Side-chain changes in a nanobody against a cyanobacterial FHA domain protein

The starting design was a 125-residue nanobody (VHH) directed at an FHA domain protein from Cyanobacteriota. The structures and the direction of every shift in binding came from computation, and none was checked by experiment.

Target sequence: MLNLPPSNNSGDRALQFLKSYPAISRSLLLDCGHDIDKISTLVEPILEAPKRCAASYYIQAVTTGRTAFLTTNLPSPNQAQLTAIASTWLIGRSRNCAIEFPHPSVSRCHAVIGHSPSEGFYLMDVGSSNGTFLNGEQLPVLERRSLEDGNSIAFSHLPVEFFVVSMKDGFTDWGETTCAG

Starting nanobody: QVQLVETGGGLVQTGGSLRLSCKASGRTSNTYGYGWFRQAPGKERDFVAKIKVISGSTTYADSVKGRFTISRDNASNMVYLLMNNLKPEDTAVYYCAARSRLPYYRGYIGEKDYWGQGTQVTVSS

Co-folded model of the target and the binder:
């Protein structure tokens, strides 16, 4: 099942990730056809996000198309963590949330991020006291809005950057011209 | 930054063989794969072969299948193209290429291709 990659830094990190997160790894291996190159393209952004986003909160969605999970530095900017694989993730001050954000201005059940293969990622306010904002505009309660890579979210007034990592094999385009389009 | 230097080009008779070498150096840890391209005078640069770094999976242009073999030595960061049964239409400048992920691209994975300076292969009748 798992291939041990040769002495390659990128392959070693992907392998270590698979060993460290066995519940996620099973789905990644299945969805990526046991292609460790594809798995590495999902894993590297996860490992680099803490350095890239050291001065801000982020939520980074990771998807193979069928499988999705979130990574985040909430509530601690210096420590990344992962959610379980799911189709919806509750965000709020409650310890029962998939992402706990224990700031007093954040509602116990504040917002949901969701994912489906047909719709992609979305954001929905679920009755927050201080509002959920997408790119500066407040969401109406219980209305879904599409989430795109690079979107800016705020729970109350607390900004969180949103990023998407999807499985993409840009390497398959070799066989064409060498010029960028 | 990745630097690529090709060697091994030269003049060879039809039906002959050559092995091109490409030394990859610099920040290679983020490289997905390597490839060979070729450009004949007055023509566009054409894909020849590619190899993925982690899996070793290879892909070839139809025109070279069965004649050319791409390989890689992970320990030395060398990429090779073994060219057998060479034909005059294989005459070209051959370029080594690398495709790498750019972890500093805002919001998601960016990619960048790196190119060598090329090595001339001439196949005479």
């Amino acid at each position: 099942m798992l291939n041990l990659p040769p002495s390659n830094n990128s392959g070693d990190r992907a392998l270590q990730f698979l060993k460290s997160y066995p519940a996620i790894s099973r789905s990644l291996l299945l969805d990526c056809g046991h292609d460790i190159d594809k798995i590495s393209t999902l894993v590297e952004p996860i490992l680099e996000a803490p350095k890239r986003c050291a001065a801000s909160y982020y939520i980074q969605a990771v998807t193979t198309g069928r499988t999705a999970f979130l990574t985040t530095n909430l509530p601690s900017p210096n420590q990344a963590q992962l959610t379980a694989i799911a189709s919806t993730w509750l965000i709020g001050r409650s310890r029962n949330c998939a992402i706990e954000f224990p700031h007093p201005s954040v509602s116990r059940c504040h917002a949901v991020i969701g994912h489906s293969p047909s719709e992609g990622f979305y954001l929905m306010d679920v009755g927050s006291s201080n509002g959920t904002f997408l790119n500066g505009e407040q969401l109406p309660v219980l209305e879904r809005r599409s989430l795109e890579d690079g979107n800016s979210i705020a729970f109350s007034h607390l900004p969180v950057e949103f990023f998407v990592v999807s499985m993409k094999d840009g390497f398959t385009d070799w066989g064409e011209t060498t010029c960028a389009g | 930054q990745v630097q690529l230097v090709e060697t091994g080009g030269g003049l060879v008779q039809t039906g002959g063989s050559l092995r091109l070498s490409c030394k990859a150096s610099g920040r290679t840890s983020n490289t997905y794969g390597y490839g060979w391209f070729r450009q004949a005078p007055g023509k566009e640069r054409d894909f020849v072969a590619k190899i993925k770094v982690i899996s070793g999976s290879t892909t070839y242009a139809d025109s070279v299948k069965g004649r050319f073999t791409i390989s890689r030595d992970n320990a030395s960061n060398m990429v090779y193209l073994l060219m057998n049964n060479l034909k005059p239409e294989d005459t070209a400048v051959y370029y080594c290429a690398a495709r790498s992920r750019l972890p500093y691209y805002r919001g998601y994975i960016g990619e960048k291709d790196y190119w060598g300076q090329g090595t001339q292969v001439t196949v005479s009748s």

Residues are numbered sequentially along each chain, with no antibody scheme. In the starting model, target Trp174 lay against the binder's framework residues Phe37 and Phe47, Lys50 of CDR2, and Ala97, Arg99 and Asp113 of CDR3. CDR2 also reached target Asp35, Asp37 and Asp169, while Ile109 of CDR3 rested on the helical residues Thr41 and Pro45 of the target.

Round 1. Arg99Asp and Tyr108Asn were made together in CDR3. Arg99 had formed a salt bridge with target Asp173, hydrogen-bonded to the Gly170 backbone and packed against Phe171 and Trp174; Tyr108 had only grazed target Asp149 and Val164. Predicted affinity decreased, and the starting design remained the working design. The variant could not be placed reliably. An aspartate facing target Asp173 could have turned attraction into repulsion, though the two changes were not separated.

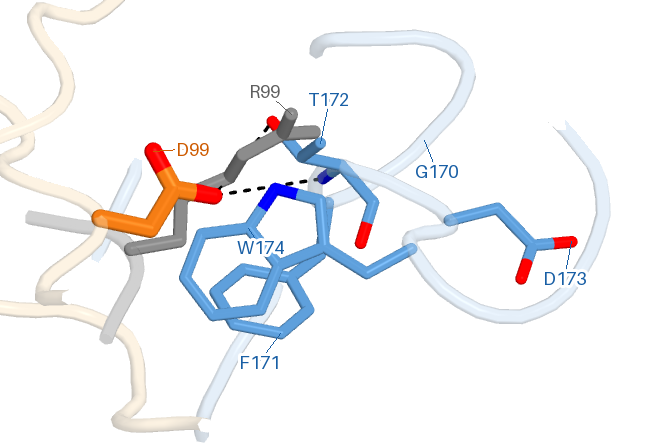
Arg99Asp beside target Phe171, Asp173 and Trp174, with the old side chain in gray, the new one in orange and target residues in blue. Only one of the repeated predictions is pictured each time, with dashes for its possible hydrogen bonds; the text goes by what most predictions agree on, which may be fewer bonds.

Round 2. Lys52His in CDR2 was paired with Pro103Tyr in CDR3. Lys52 had made salt bridges with target Asp35 and Asp169 and lain against Asp37 and Phe171, whereas Pro103 had brushed target Glu48 and Arg52. The pair came out behind in the prediction and was dropped. No dependable pose emerged. Histidine, shorter and mostly neutral, may have suited the acidic patch poorly, but losing proline's rigidity could also have mattered.

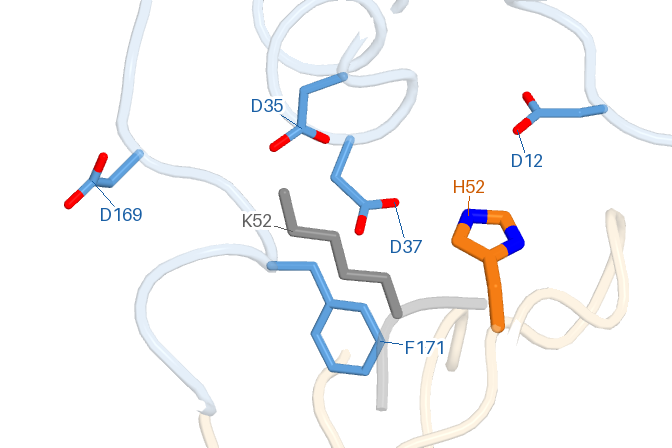
Lys52His near target Asp35, Asp37, Asp169 and Phe171.

Round 3. Glu111Phe replaced a CDR3 residue that had scarcely reached target Gly170. The variant was predicted to bind more tightly and became the working design. Phe111 packed against target Thr41 and Phe171, while binder Tyr32 gained contact with target Asp37 and binder Tyr104 with target Val165. The likely benefit was covering nonpolar surface while removing a negative charge near an acidic loop.

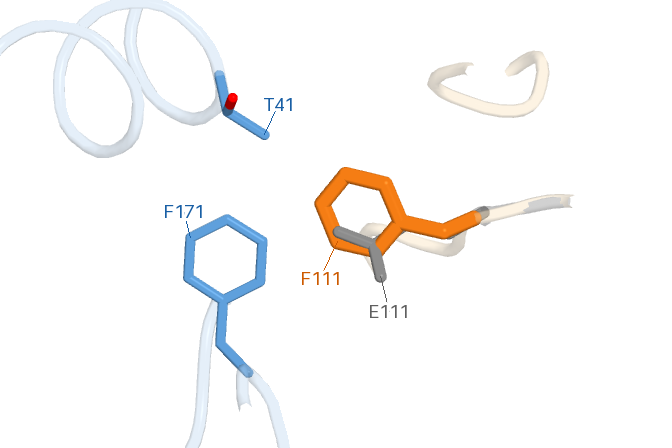
Glu111Phe with target Thr41 and Phe171, the old binder superimposed on the new pose.

Round 4. Tyr32Leu and Tyr34Asn altered CDR1, where Tyr32 had rested on target Asp37 and Phe171 and Tyr34 had skimmed Trp174. Predicted affinity decreased, so neither was kept. Leu32 lay against target Thr41 instead, and Asn34 remained marginal. Losing the ring's contacts at position 32 was a plausible cause, although position 34 might have helped support the loop.

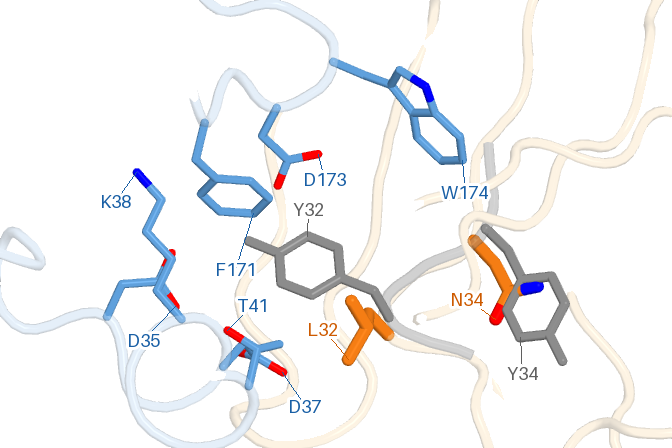
Tyr32Leu and Tyr34Asn among target Asp37, Thr41, Phe171 and Trp174.

Round 5. Tyr34Ile and Gly35Ile changed two CDR1 residues that had each made only glancing contact with target Trp174. The variant was predicted to bind much more weakly and was discarded. Its placement was uncertain, and the faint original contacts did not explain the loss. Two branched side chains may have crowded the tryptophan's pocket or disturbed the nanobody's fold.

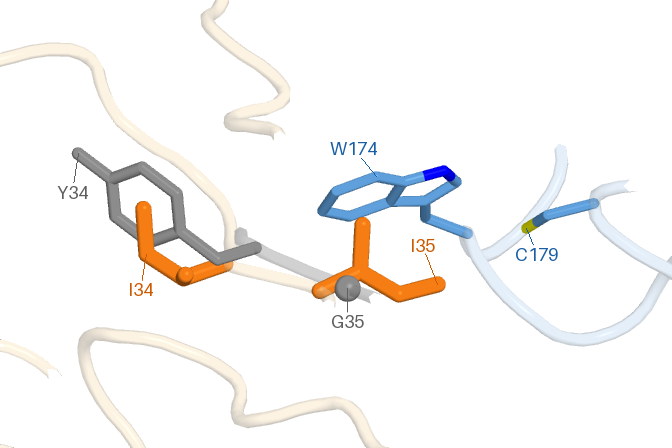
Gly35Ile and Tyr34Ile near target Trp174 and Cys179.

Round 6. Tyr108Ala removed a CDR3 ring that had just reached target Ser166. Predicted affinity was essentially unchanged, and the working design kept its tyrosine. Ala108 only grazed target Asp149. The ring apparently contributed little, which made Arg99Asp the likelier cause of the loss in round 1.

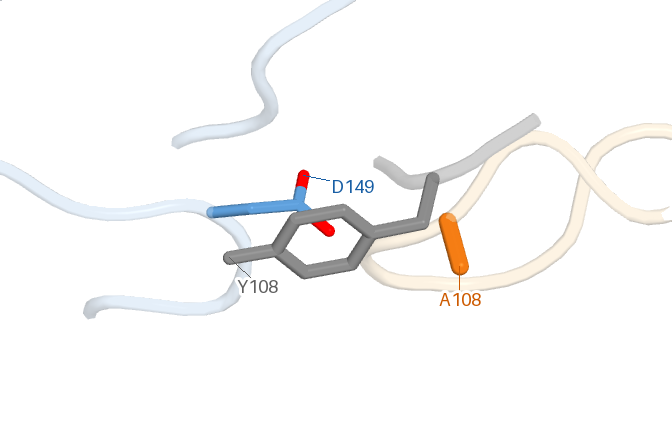
Tyr108Ala near target Asp149, the old binder superimposed on the new pose.

Round 7. Lys50Arg was made in CDR2. By then the lysine had salt bridges with target Asp173 and Glu176, and both packed against Trp174 and hydrogen-bonded to its backbone. Arginine came out ahead in the prediction and was carried forward. It kept both Trp174 interactions, while the binder's Tyr32 gained a hydrogen bond, and its Lys52 a salt bridge, to target Asp173. Binder Arg99 lost its bridge to that aspartate, and binder Asp113 its hydrogen bond to Trp174. The flat guanidinium group may have suited the tryptophan better, or the rearranged polar network may have been responsible.

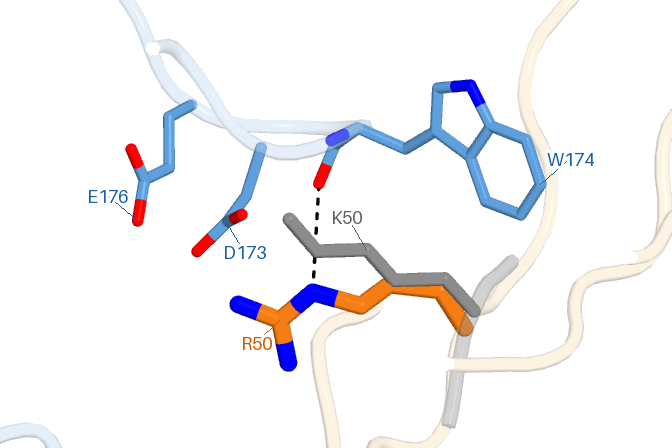
Lys50Arg beside target Asp173, Trp174 and Glu176.

Round 8. Tyr32Phe in CDR1 came with Arg101Gly and Gly107Tyr in CDR3. Tyr32 had contacted target Asp37 and Phe171 and hydrogen-bonded to Asp173. Arg101 had hydrogen-bonded to target Thr41, and Gly107 had paired backbone to backbone with target Ser166. Predicted affinity decreased sharply, and all three were dropped. The complex had no trustworthy arrangement. Two hydrogen-bonding side chains had gone and bulk had been added at a close backbone contact, so no one change could be blamed.

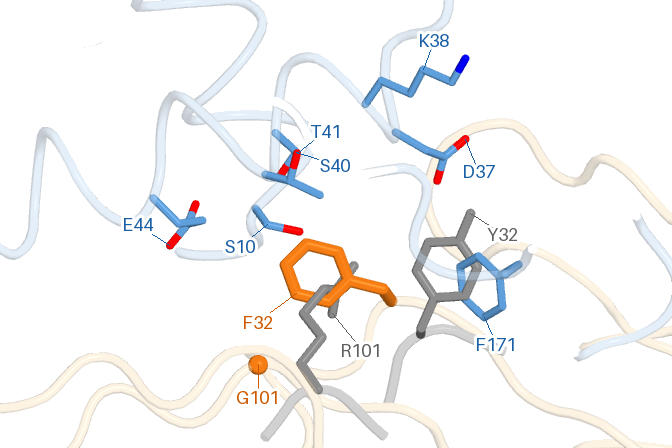
Tyr32Phe and Arg101Gly near target Asp37, Thr41, Glu44 and Phe171.

Round 9. Tyr104Leu and Tyr108Arg replaced two CDR3 tyrosines. Tyr104 had lain against target Pro45, Arg52 and Val165, with a hydrogen bond to that arginine, and Tyr108 had rested on target Ser166. The pair was predicted to bind much more tightly and entered the working design. Leu104 kept only the Pro45 contact and Arg108 hardly reached Ser166, but binder Ile109 gained packing against target Val165 and Ser166. Removing the rings may have let the loop settle onto that strand, though neither change was tested alone.

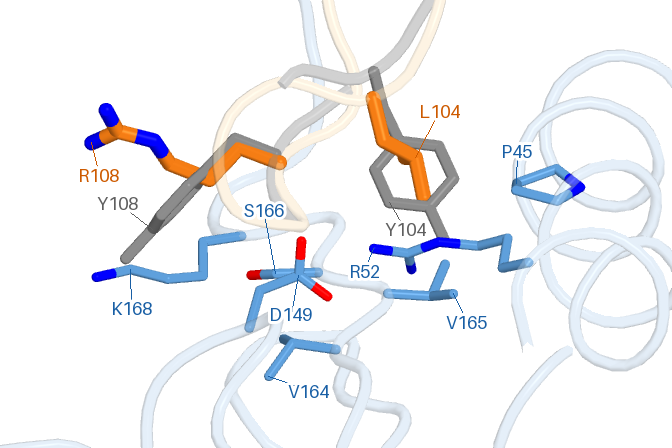
Tyr104Leu and Tyr108Arg with target Pro45, Arg52, Val165 and Ser166.

Round 10. Tyr32Arg, Arg50Val and Gly107Tyr spanned all three CDRs. Tyr32 had contacted target Asp37, Phe171 and Asp173; Arg50 had engaged target Trp174 and, in this model, bridged to Asp173; Gly107 had made backbone hydrogen bonds to target Asp149 and Ser166. The variant came out far behind in the prediction and was set aside. The pose shifted: Arg32 reached target Ser10 and Glu44, Val50 packed on target Phe171 and Trp174 without polar bonds, and Tyr107 met target Ala49, Cys53 and Phe163. Binder Lys52 also lost its bridge to Asp173. The new contacts apparently did not repay the lost polar anchors.

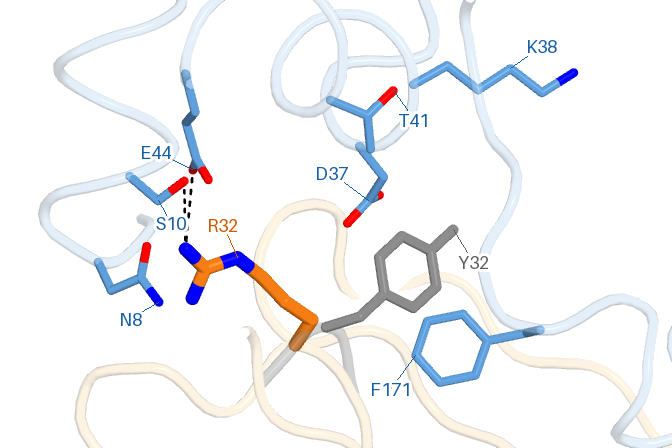
Tyr32Arg among target Ser10, Asp37, Glu44 and Phe171.

Round 11. Ile109Gln changed a CDR3 residue that had packed against target Thr41, Leu42, Pro45, Val165, Ser166 and Met167 and paired with the Ser166 backbone. Predicted affinity decreased, and isoleucine stayed. Gln109 retained only the Thr41 contact. Binder Arg101 gained a hydrogen bond to that threonine, but binder Arg50 lost its bridge to target Asp173. A flexible, polar amide probably filled this largely hydrophobic groove poorly.

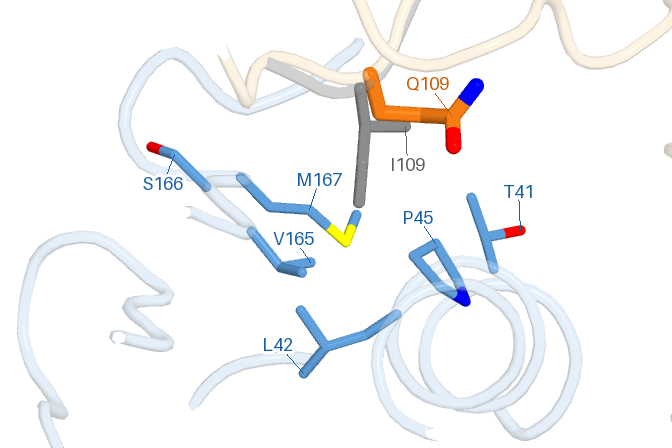
Ile109Gln with target Thr41, Leu42, Pro45 and Val165 through Met167.

Round 12. Ala98Val, Arg99Lys and Phe111Met were combined in CDR3. Ala98 had brushed target Trp174, Arg99 had packed against it and hydrogen-bonded to the Thr172 backbone, and Phe111 had covered target Thr41 and Phe171. Predicted affinity increased, and all three were adopted. Val98 remained peripheral, Lys99 kept only the Trp174 contact, and Met111 only Phe171. Binder Arg101 gained a hydrogen bond to target Thr41, while binder Arg50 lost its bridge to Asp173. These contacts did not explain the gain or single out its source.

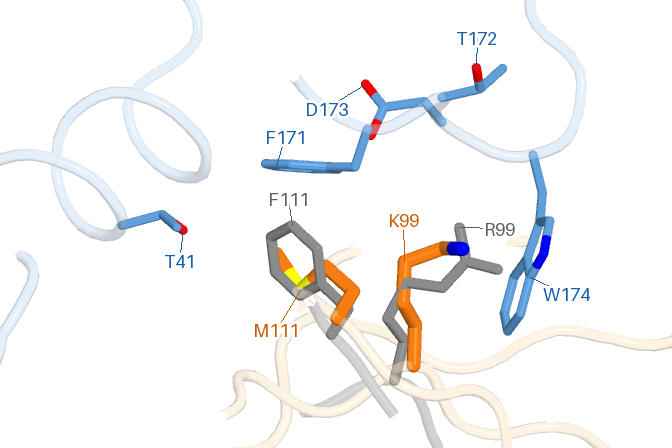
Arg99Lys and Phe111Met near target Thr41, Phe171, Thr172 and Trp174.

Round 13. Ile54His in CDR2 accompanied Lys99Leu in CDR3. Ile54 had nestled against target Gly11, Ile36 and Asp37, its backbone hydrogen-bonded to the last, and Lys99 had flanked target Trp174. The pair was predicted to bind far more weakly and was not retained. No reliable pose was found. A polar ring may have fitted the isoleucine's site badly, and leucine removed a positive charge near the target's acidic loop; either could have contributed.

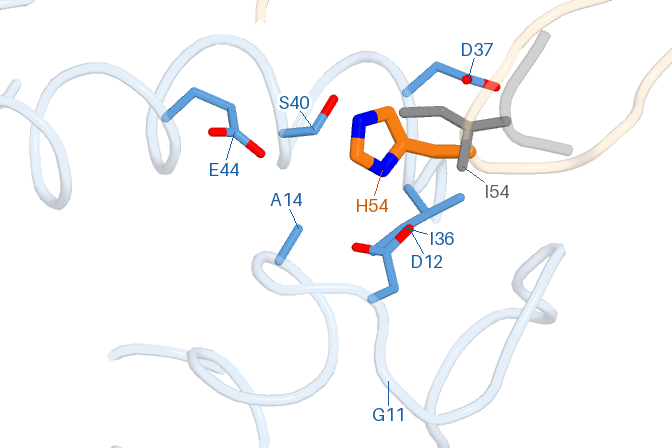
Ile54His beside target Gly11, Ile36 and Asp37.

Round 14. Gly33Pro altered a CDR1 residue lying just within reach of target Trp174. Predicted affinity decreased steeply, so glycine stayed. Pro33 did pack against Trp174, and the binder's Tyr32, Val53 and Arg101 gained contacts with target Lys38, Asp37 and Pro45, respectively, although Arg101 lost its hydrogen bond to Thr41. The contacts did not account for so large a loss; proline's restricted backbone may have strained the loop.

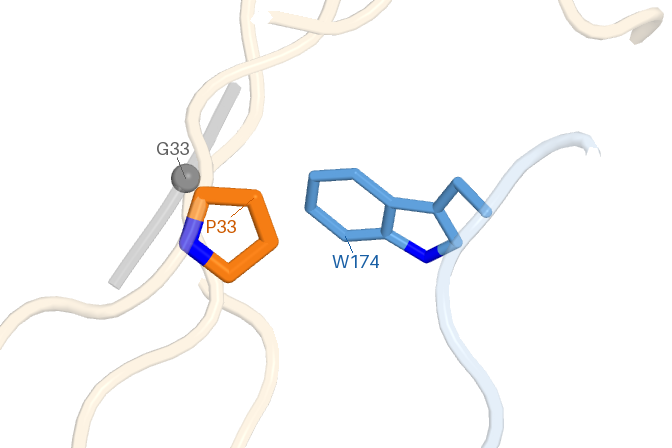
Gly33Pro next to target Trp174.

Round 15. Tyr32His replaced the CDR1 tyrosine that had packed against target Asp37, Phe171 and Asp173 and hydrogen-bonded to Asp173. Histidine came out behind in the prediction, and the working design stood. His32 kept the hydrogen bond and the Asp37 and Phe171 contacts but no longer packed against Asp173. Binder Met111 gained contact with target Thr41 as binder Arg101 lost its hydrogen bond there. The smaller ring probably filled the site less well.

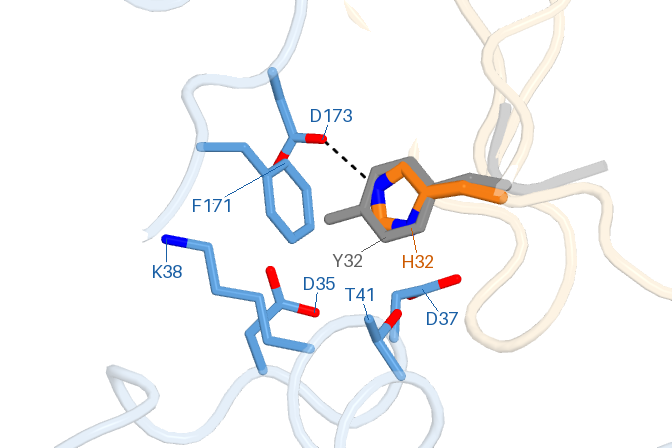
Tyr32His among target Asp37, Phe171 and Asp173.

The best design overall was the one from round 12, carrying Lys50Arg, Ala98Val, Arg99Lys, Tyr104Leu, Tyr108Arg and Glu111Met. It was predicted to bind far more tightly than the starting design, and its interface was modelled with confidence.

Final nanobody: QVQLVETGGGLVQTGGSLRLSCKASGRTSNTYGYGWFRQAPGKERDFVARIKVISGSTTYADSVKGRFTISRDNASNMVYLLMNNLKPEDTAVYYCAVKSRLPLYRGRIGMKDYWGQGTQVTVSS

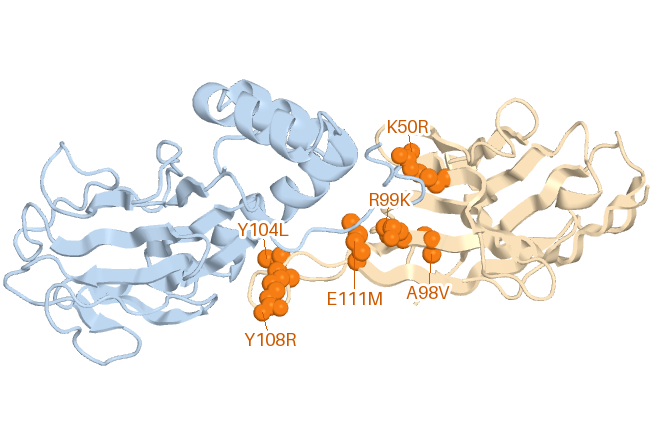
The whole final complex, with the target in pale blue, the binder in pale orange and side chains that differ from the start as orange spheres.

The predictions favored a binder that enclosed target Trp174 with Phe37, Phe47, Arg50, Ala97, Lys99 and Asp113, with arginine preferred over lysine at position 50. Near the target's aspartates they favored long, positive side chains at binder positions 52 and 99 and tyrosine at 32, though only the tyrosine was tested alone. Binder Ile54 and Ser55 held the region around target Asp37, and Arg101 bonded to target Thr41.

Hydrophobic side chains were favored at binder position 111, over target Phe171, and at 109, where isoleucine lay between the target's helix and strand. Binder Gly107 and Ile109 also paired with the target's Ser166 backbone. Leu104 with Arg108 was preferred to two tyrosines, although position 108 made little contact.

The clearest changes to avoid were proline at binder position 33, glutamine at 109 and histidine at 32. The predictions also disfavored tyrosine at 107, isoleucines at 34 and 35, histidine at 52 or 54 and loss of the positive charge at 50 or 99, but only within combined changes.